# Mutating a nanobody against a DUF306 domain-containing protein

The target is a DUF306 domain-containing protein: MHPIIGTWDVSLKTPIGTLSAIYIFSDAGGALTGTASTTSEAVPLAAIDCDGPRVTWRQSVTRPMRLNLDFDVVVDGQTLTGHSRAGRLPRTAVTGTRRATRED

The starting nanobody, numbered sequentially along its chain, is: DVQLVESGGGLVQAGGSLGLSCAASGTTSSISVMGWYRQAPGKQREMVATSLSSGRTDYADSAKGRFTISRDNAKNTVYLQMNSLKPEDTAVYYCNYVLIAFGFIGAEYWGQGTQVTVSS

Structure prediction before any mutation:
Amino acid sequence: MHPIIGTWDVSLKTPIGTLSAIYIFSDAGGALTGTASTTSEAVPLAAIDCDGPRVTWRQSVTRPMRLNLDFDVVVDGQTLTGHSRAGRLPRTAVTGTRRATRED
Amino acid sequence: DVQLVESGGGLVQAGGSLGLSCAASGTTSSISVMGWYRQAPGKQREMVATSLSSGRTDYADSAKGRFTISRDNAKNTVYLQMNSLKPEDTAVYYCNYVLIAFGFIGAEYWGQGTQVTVSS
């Protein structure tokens, strides 16, 4: 089981403050799948690839303009850190914390 | 927070030209889309032209060949040059700024609008 599998609270620092999203990675028949969501949107993760603790994937935006974002992170226990990049624009730092599983 | 300051609207004869500008003040983002939308009376607001901070642009079919959007990232300013204006271009033109985060819309801002009136 790859260490990225699970639910993550992921944040991005921006000039208007820290924004966050929920990332869920799952194993579907031996392949990694994932989704990212906010309170208003959810999108699938594409092209998820692993090289040890390093994980890369792609997200697409269609509005207001079409944009592809490439994510490149490293998982270390309960944290992930890395960057996202949209084409030739500067990289944006990404950090995440694994969401604890609640047991009843 | 981001504030948008629009300028350049007014009255022009059909066939004429008009330039709009919009400066974003305050905190800005490296991944952003700025653009122009318009709303004529009794119609829905429609996209006219948009510019990604990388310089990539999109145009509505009604604007292609007549309007040109450009952007100065150092000034956080977007411009719309409108040529060969027609009476159907008459509308309130709104500047729009969208911050993109994680591939989502993180924030969206609108200007107050500027009236463009094209007389026949």
């Amino acid at each position: 089981m790859h260490p990225i599998i699970g639910t993550w609270d992921v944040s991005l620092k921006t000039p208007i403050g820290t924004l966050s999203a929920i990332y869920i990675f799952s194993d579907a028949g031996g392949a990694l799948t994932g989704t990212a969501s906010t309170t208003s949107e959810a999108v699938p993760l594409a092209a998820i690839d692993c090289d040890g603790p390093r994980v890369t994937w792609r997200q697409s935006v269609t509005r207001p303009m079409r944009l592809n974002l490439d994510f490149d992170v490293v998982v270390d226990g309960q944290t992930l850190t890395g960057h996202s990049r949209a084409g030739r624009l500067p990289r944006t730092a990404v950090t995440g914390t694994r969401r604890a599983t609640r047991e009843d | 927070d981001v504030q948008l300051v629009e300028s350049g609207g007014g009255l022009v004869q059909a066939g004429g030209s008009l330039g709009l500008s919009c400066a974003a003040s305050g905190t800005t983002s490296s991944i952003s889309v700025m653009g122009w939308y318009r709303q004529a009376p009794g119609k829905q607001r429609e996209m006219v032209a948009t510019s990604l901070s990388s310089g990539r642009t999109d145009y509505a079919d009604s604007a292609k060949g007549r309007f040109t959007i450009s952007r100065d990232n150092a000034k956080n300013t977007v411009y719309l040059q409108m040529n060969s204006l027609k009476p159907e271009d008459t509308a309130v033109y709104y500047c729009n700024y969208v911050l993109i985060a994680f591939g989502f819309i993180g924030a969206e801002y609108w200007g107050q609008g500027t009236q463009v009136t094209v007389s026949s």

Every structure and binding outcome described here is computed rather than measured.

## 1. G106I

G106, in the binder's CDR3, only grazes target L19. G106I is predicted to be favorable for binding, and the mutant becomes the baseline, the design on which the next mutation is made. The isoleucine rests against target T14 and I16, probably burying nonpolar surface that glycine cannot cover.

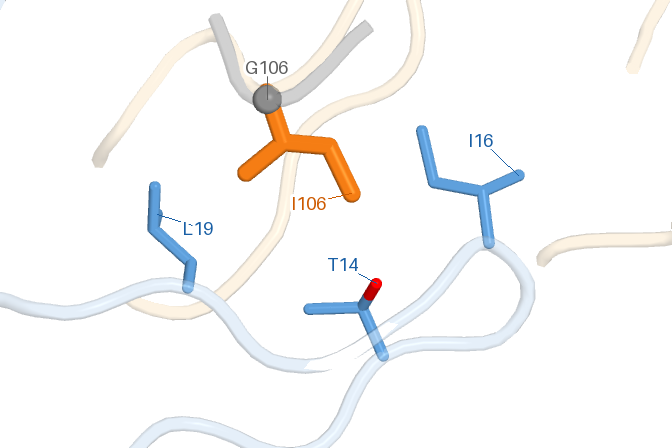
G106I is shown with the old residue in gray, the new one in orange, and target T14, I16 and L19 in blue. The close-ups each come from a single predicted structure, whose polar contacts are dashed; the text goes by what most predictions agree on, which may be fewer bonds.

## 2. S29L and A107I

S29 in CDR1 brushes target P15, and A107 in CDR3 brushes target I16. Relative to the baseline, the pair makes the predicted interaction weaker and is dropped. I107 lies against target I16, but L29 finds no steady partner, and binder I105 loses its backbone hydrogen bond to target E41. Either mutation could be responsible.

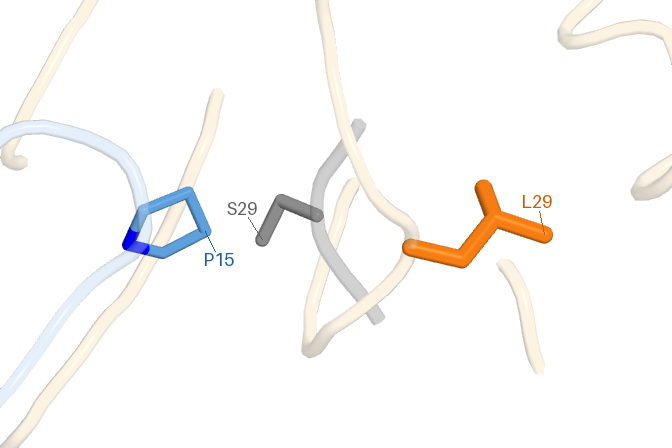
S29L is shown beside target P15.

## 3. S53N

S53 in CDR2 has no lasting contact with the target. When S53N is modeled, the complex is stabilized, and the mutation is kept. The asparagine only skims target L89, while binder S29 settles against target P15 and binder L52 replaces I31 against target L67. The benefit may be indirect, since the new side chain's contact explains little.

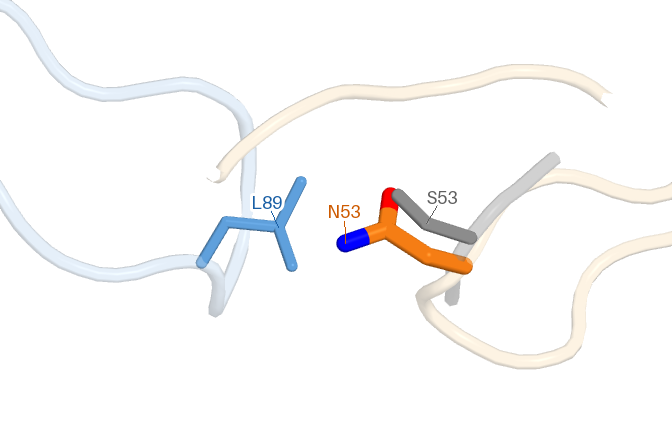
S53N is shown near target L89.

## 4. R56M and F102S

R56 in CDR2 hydrogen-bonds to the backbone of target R66. F102 in CDR3 contacts target L12, T14, F71, T92 and V94, with a backbone hydrogen bond to Q59. Once both mutations are made, the binder is expected to grip more loosely than the baseline, which stands.

M56 trades its hydrogen bond for contact with target M65. S102 retains only target L12, F71 and the bond to Q59. Lost hydrogen bonding, reduced packing or both may account for the result.

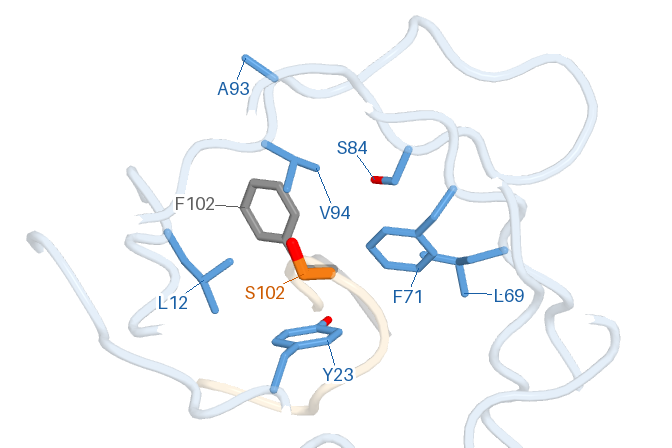
F102S is shown among target residues including L12, F71 and V94.

## 5. S29P

Binder S29 lies against target P15. Owing to S29P, the modeled complex weakens, so serine stays. Proline still meets P15, and small contact shifts in CDR3 offer no clear explanation. Its ring may restrict the CDR1 backbone unfavorably.

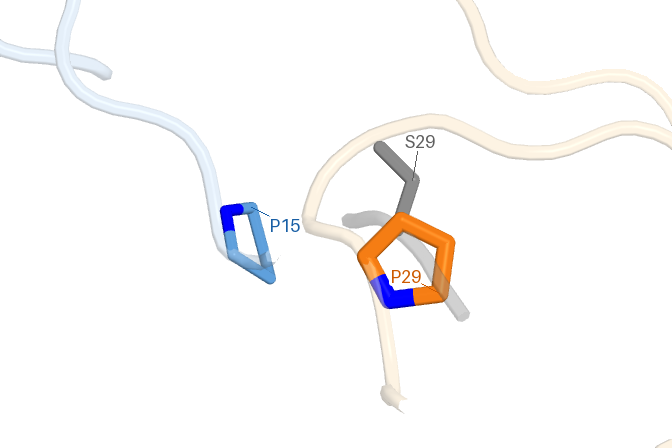
S29P is shown next to target P15.

## 6. T50F and L99F

T50 in CDR2 contacts target M65, and L99 in CDR3 grazes target I16. The pair is predicted to be strongly unfavorable for binding and is discarded. F50 covers target P64 and M65 and F99 meets I16, but binder T27 and S29 lose their respective contacts with target I16 and P15. The added bulk may shift how the binder sits.

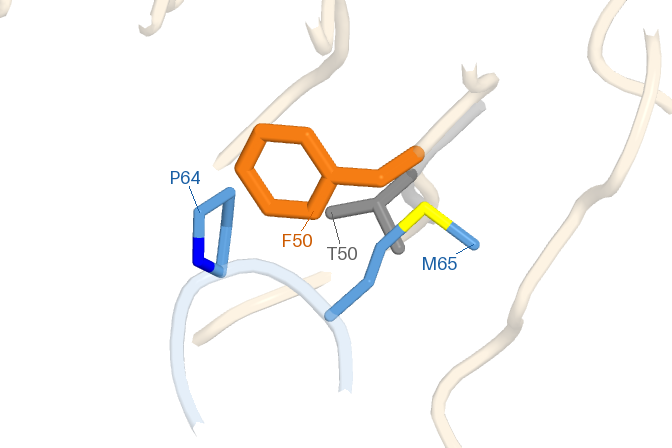
T50F is shown with target P64 and M65.

## 7. F104K

F104 in CDR3 lies against target L12, L19, A36, T38, E41 and V43. F104K makes the predicted interaction much weaker than that of the baseline, so phenylalanine stays. Lysine hydrogen-bonds to target T38, S40 and the E41 backbone, but packs against T38 alone. The new polar bonds apparently cannot repay the loss of broad nonpolar contact.

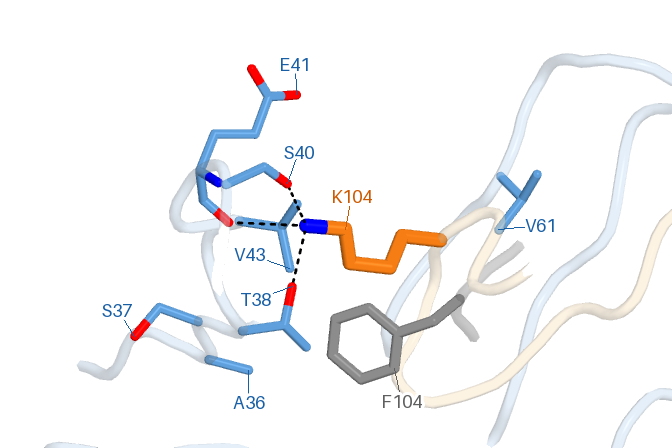
F104K is shown with target residues including T38, S40 and E41.

## 8. I105K

I105 in CDR3 leans on target R63 and makes a backbone hydrogen bond to target E41. When I105K is modeled, the complex is greatly destabilized, and the mutant is set aside. The hydrogen bond survives, but target R63 loses both this packing partner and its salt bridge with binder E108. Repulsion between lysine and arginine is a plausible cause.

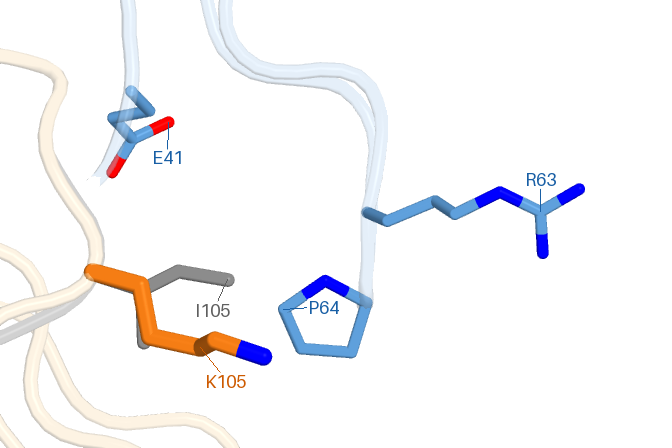
I105K is shown with target E41, R63 and P64.

## 9. F104L

Binder F104 spans target L12, L19, A36, T38, E41 and V43. Once F104L is made, the binder is predicted to hold the target far more loosely, so the baseline stands. Leucine contacts target S37, T38, E41 and V43 but misses L12, L19 and A36, and binder F102 loses target F71. Hydrophobicity alone seems insufficient without the ring's size and shape.

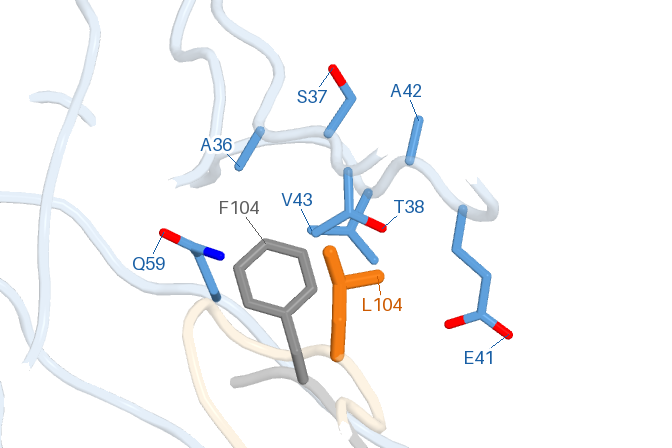
F104L is shown with target residues including A36, S37, T38 and V43.

## 10. I100T and F102T

In CDR3, I100 touches target V61, and F102 touches target L12, T14, F71, T92 and V94. Owing to the two threonines, the computed complex weakens sharply, and neither is kept. T100 leaves target V61 and merely brushes L67. T102 contacts target L12, F71, S84 and T92 and preserves the backbone bond to Q59. Two smaller, more polar side chains probably suit this largely nonpolar surface poorly.

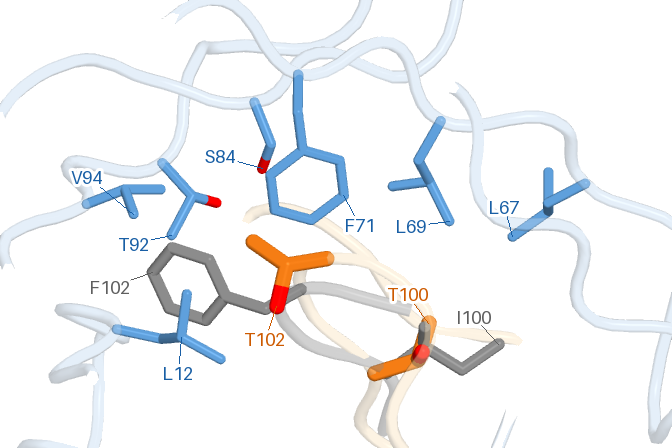
I100T and F102T are shown with target residues including L12, L67, F71 and T92.

## 11. S30Y

S30 in CDR1 lightly touches target L89 and T92. S30Y is predicted to be unfavorable for binding and is dropped. Tyrosine reaches target P15 and T92, but binder T27, S29 and A101 each lose a contact along target T14 to I16. The ring may gain its place at their expense.

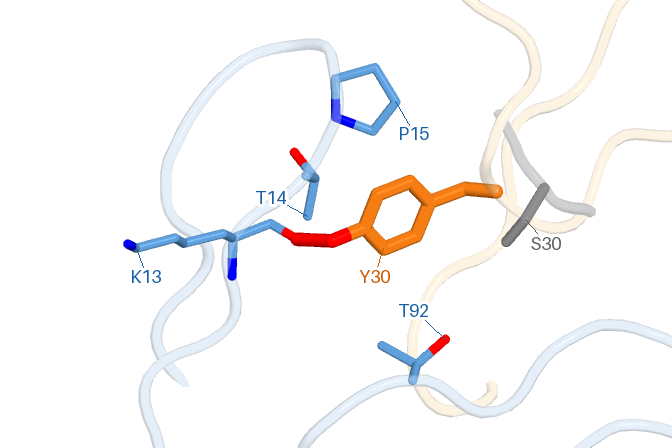
S30Y is shown with target K13, T14, P15 and T92.

## 12. V33M and F102N

V33 in CDR1 contacts target P64 and M65, while binder F102 contacts target L12, T14, F71, T92 and V94. Relative to the baseline, the pair makes the predicted interaction neither stronger nor weaker, and it is not adopted. M33 adds target L67, whereas N102 keeps only target L12, F71 and the backbone bond to Q59. A gain may offset a loss, or both may matter little.

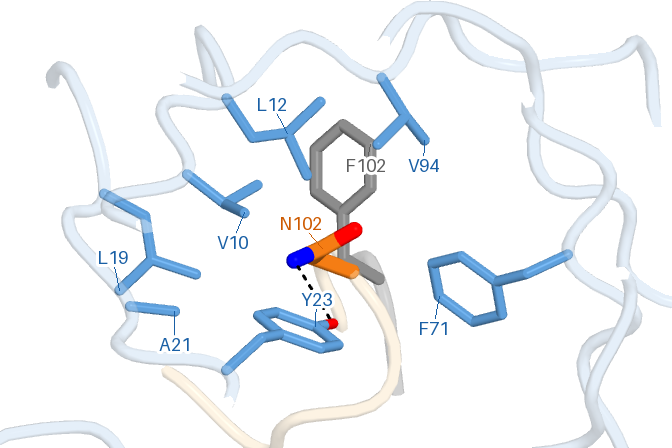
F102N is shown among target residues including L12, F71 and V94.

## 13. L99R and G103A

In CDR3, L99 grazes target I16, and G103 skims target Q59, V61 and L69. When the pair is modeled, the complex is destabilized, and the baseline stands. R99 meets target I16 and A103 meets target Q59 and L69, but binder S29, A101 and F102 each lose a contact. The cost could come from charge beside a nonpolar residue or from crowding at the former glycine.

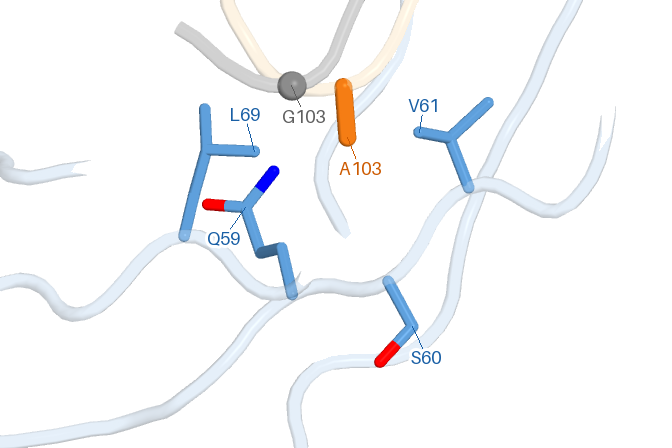
G103A is shown with target Q59, S60, V61 and L69.

## 14. S29M and F102L

Binder S29 touches target P15, and binder F102 touches target L12, T14, F71, T92 and V94. Once both mutations are made, the binder is expected to grip more tightly, and this mutant becomes the baseline.

M29 covers target T14 as well as P15. L102 sits against target L12, L19 and F71, keeping the backbone bond to Q59, and binder I106 also gains target L19. The nonpolar fit probably improves, although neither mutation can be credited alone.

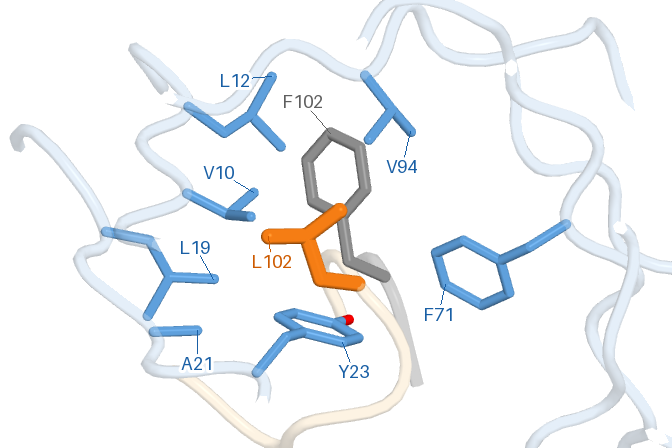
F102L is shown among target residues including L12, L19 and F71.

## 15. T50S

Binder T50 rests on target M65. With T50S, the modeled complex stays about as stable as before, and threonine is retained. Serine still contacts target M65, although binder D58 no longer does. The threonine methyl group appears to contribute little.

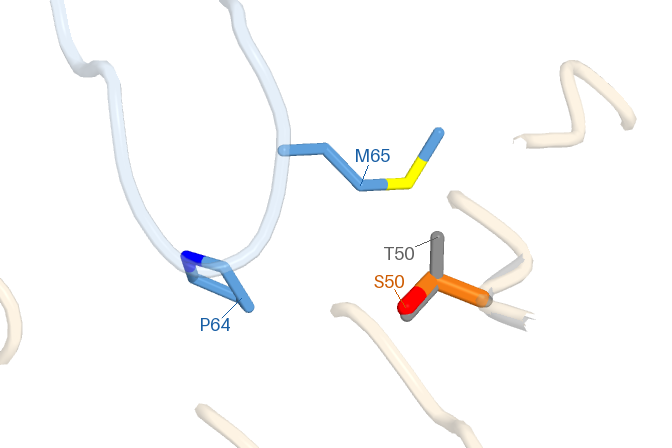
T50S is shown with target P64 and M65.

## 16. I105F

Binder I105 lies against target R63. I105F is predicted to be highly unfavorable for binding and is discarded. The ring still meets R63, but binder D58, L102 and I106 lose target M65, F71 and I16, respectively. Accommodating it may disturb packing elsewhere. Together with I105K, this suggests that shape matters here as well as nonpolar character.

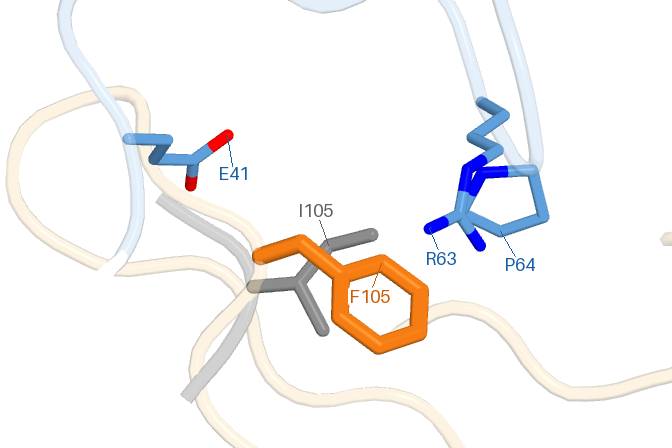
I105F is shown with target E41, R63 and P64.

## 17. F104L and I106G

Binder F104 now contacts target A36, S37, T38, E41 and V43, and binder I106 contacts target T14, I16 and L19. The pair makes the predicted interaction weaker than that of the baseline and is not kept. L104 retains only target A36, E41 and V43, and G106 scarcely reaches target L19. Lost packing is the likely cause, in keeping with the single mutants at both positions.

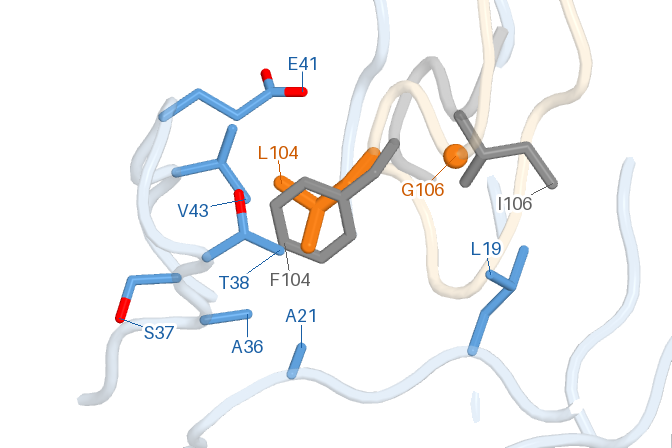
F104L and I106G are shown with target residues including L19, A36, E41 and V43.

## The final design and the target's preferences

The best design carries S29M, S53N, F102L and I106 in place of glycine, and is predicted to bind far better than the starting nanobody. Its interface is modeled with confidence.

Its sequence is: DVQLVESGGGLVQAGGSLGLSCAASGTTMSISVMGWYRQAPGKQREMVATSLNSGRTDYADSAKGRFTISRDNAKNTVYLQMNSLKPEDTAVYYCNYVLIALGFIIAEYWGQGTQVTVSS

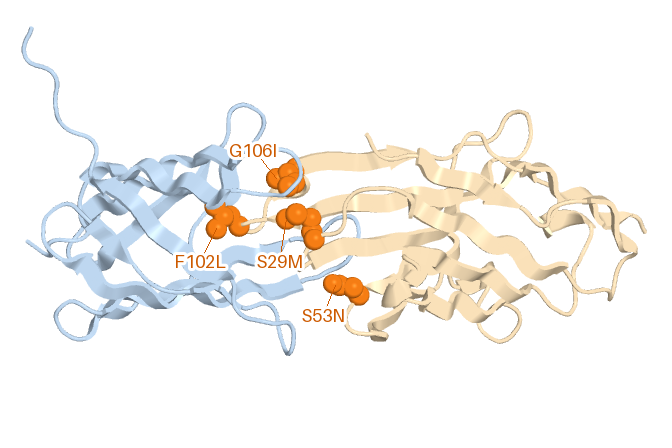
The final complex is shown with the target in pale blue, the binder in pale orange, and the side chains that differ from the start as orange spheres.

The predictions favor a binder that presents closely fitted nonpolar side chains from CDR3. They prefer phenylalanine at 104 against target A36 to T38, E41 and V43, isoleucine at 105 against target R63, and isoleucine at 106 across target T14, I16 and L19. Binder E108 adds a salt bridge to target R63. Position 102 need not be aromatic: leucine serves against target L12, L19 and F71, at least alongside binder M29.

In CDR1, T27 and M29 cover the target loop from T14 to I16. Binder V33, T50 and L52 gather around target M65, with either threonine or serine tolerated at 50. Asparagine is favored at 53 despite little direct contact.

The predictions disfavor lysine or leucine at 104, lysine or phenylalanine at 105, proline at 29 and tyrosine at 30. They also disfavor paired phenylalanines at 50 and 99 and paired threonines at 100 and 102. A new hydrogen bond or a larger ring is best judged together with the packing it displaces.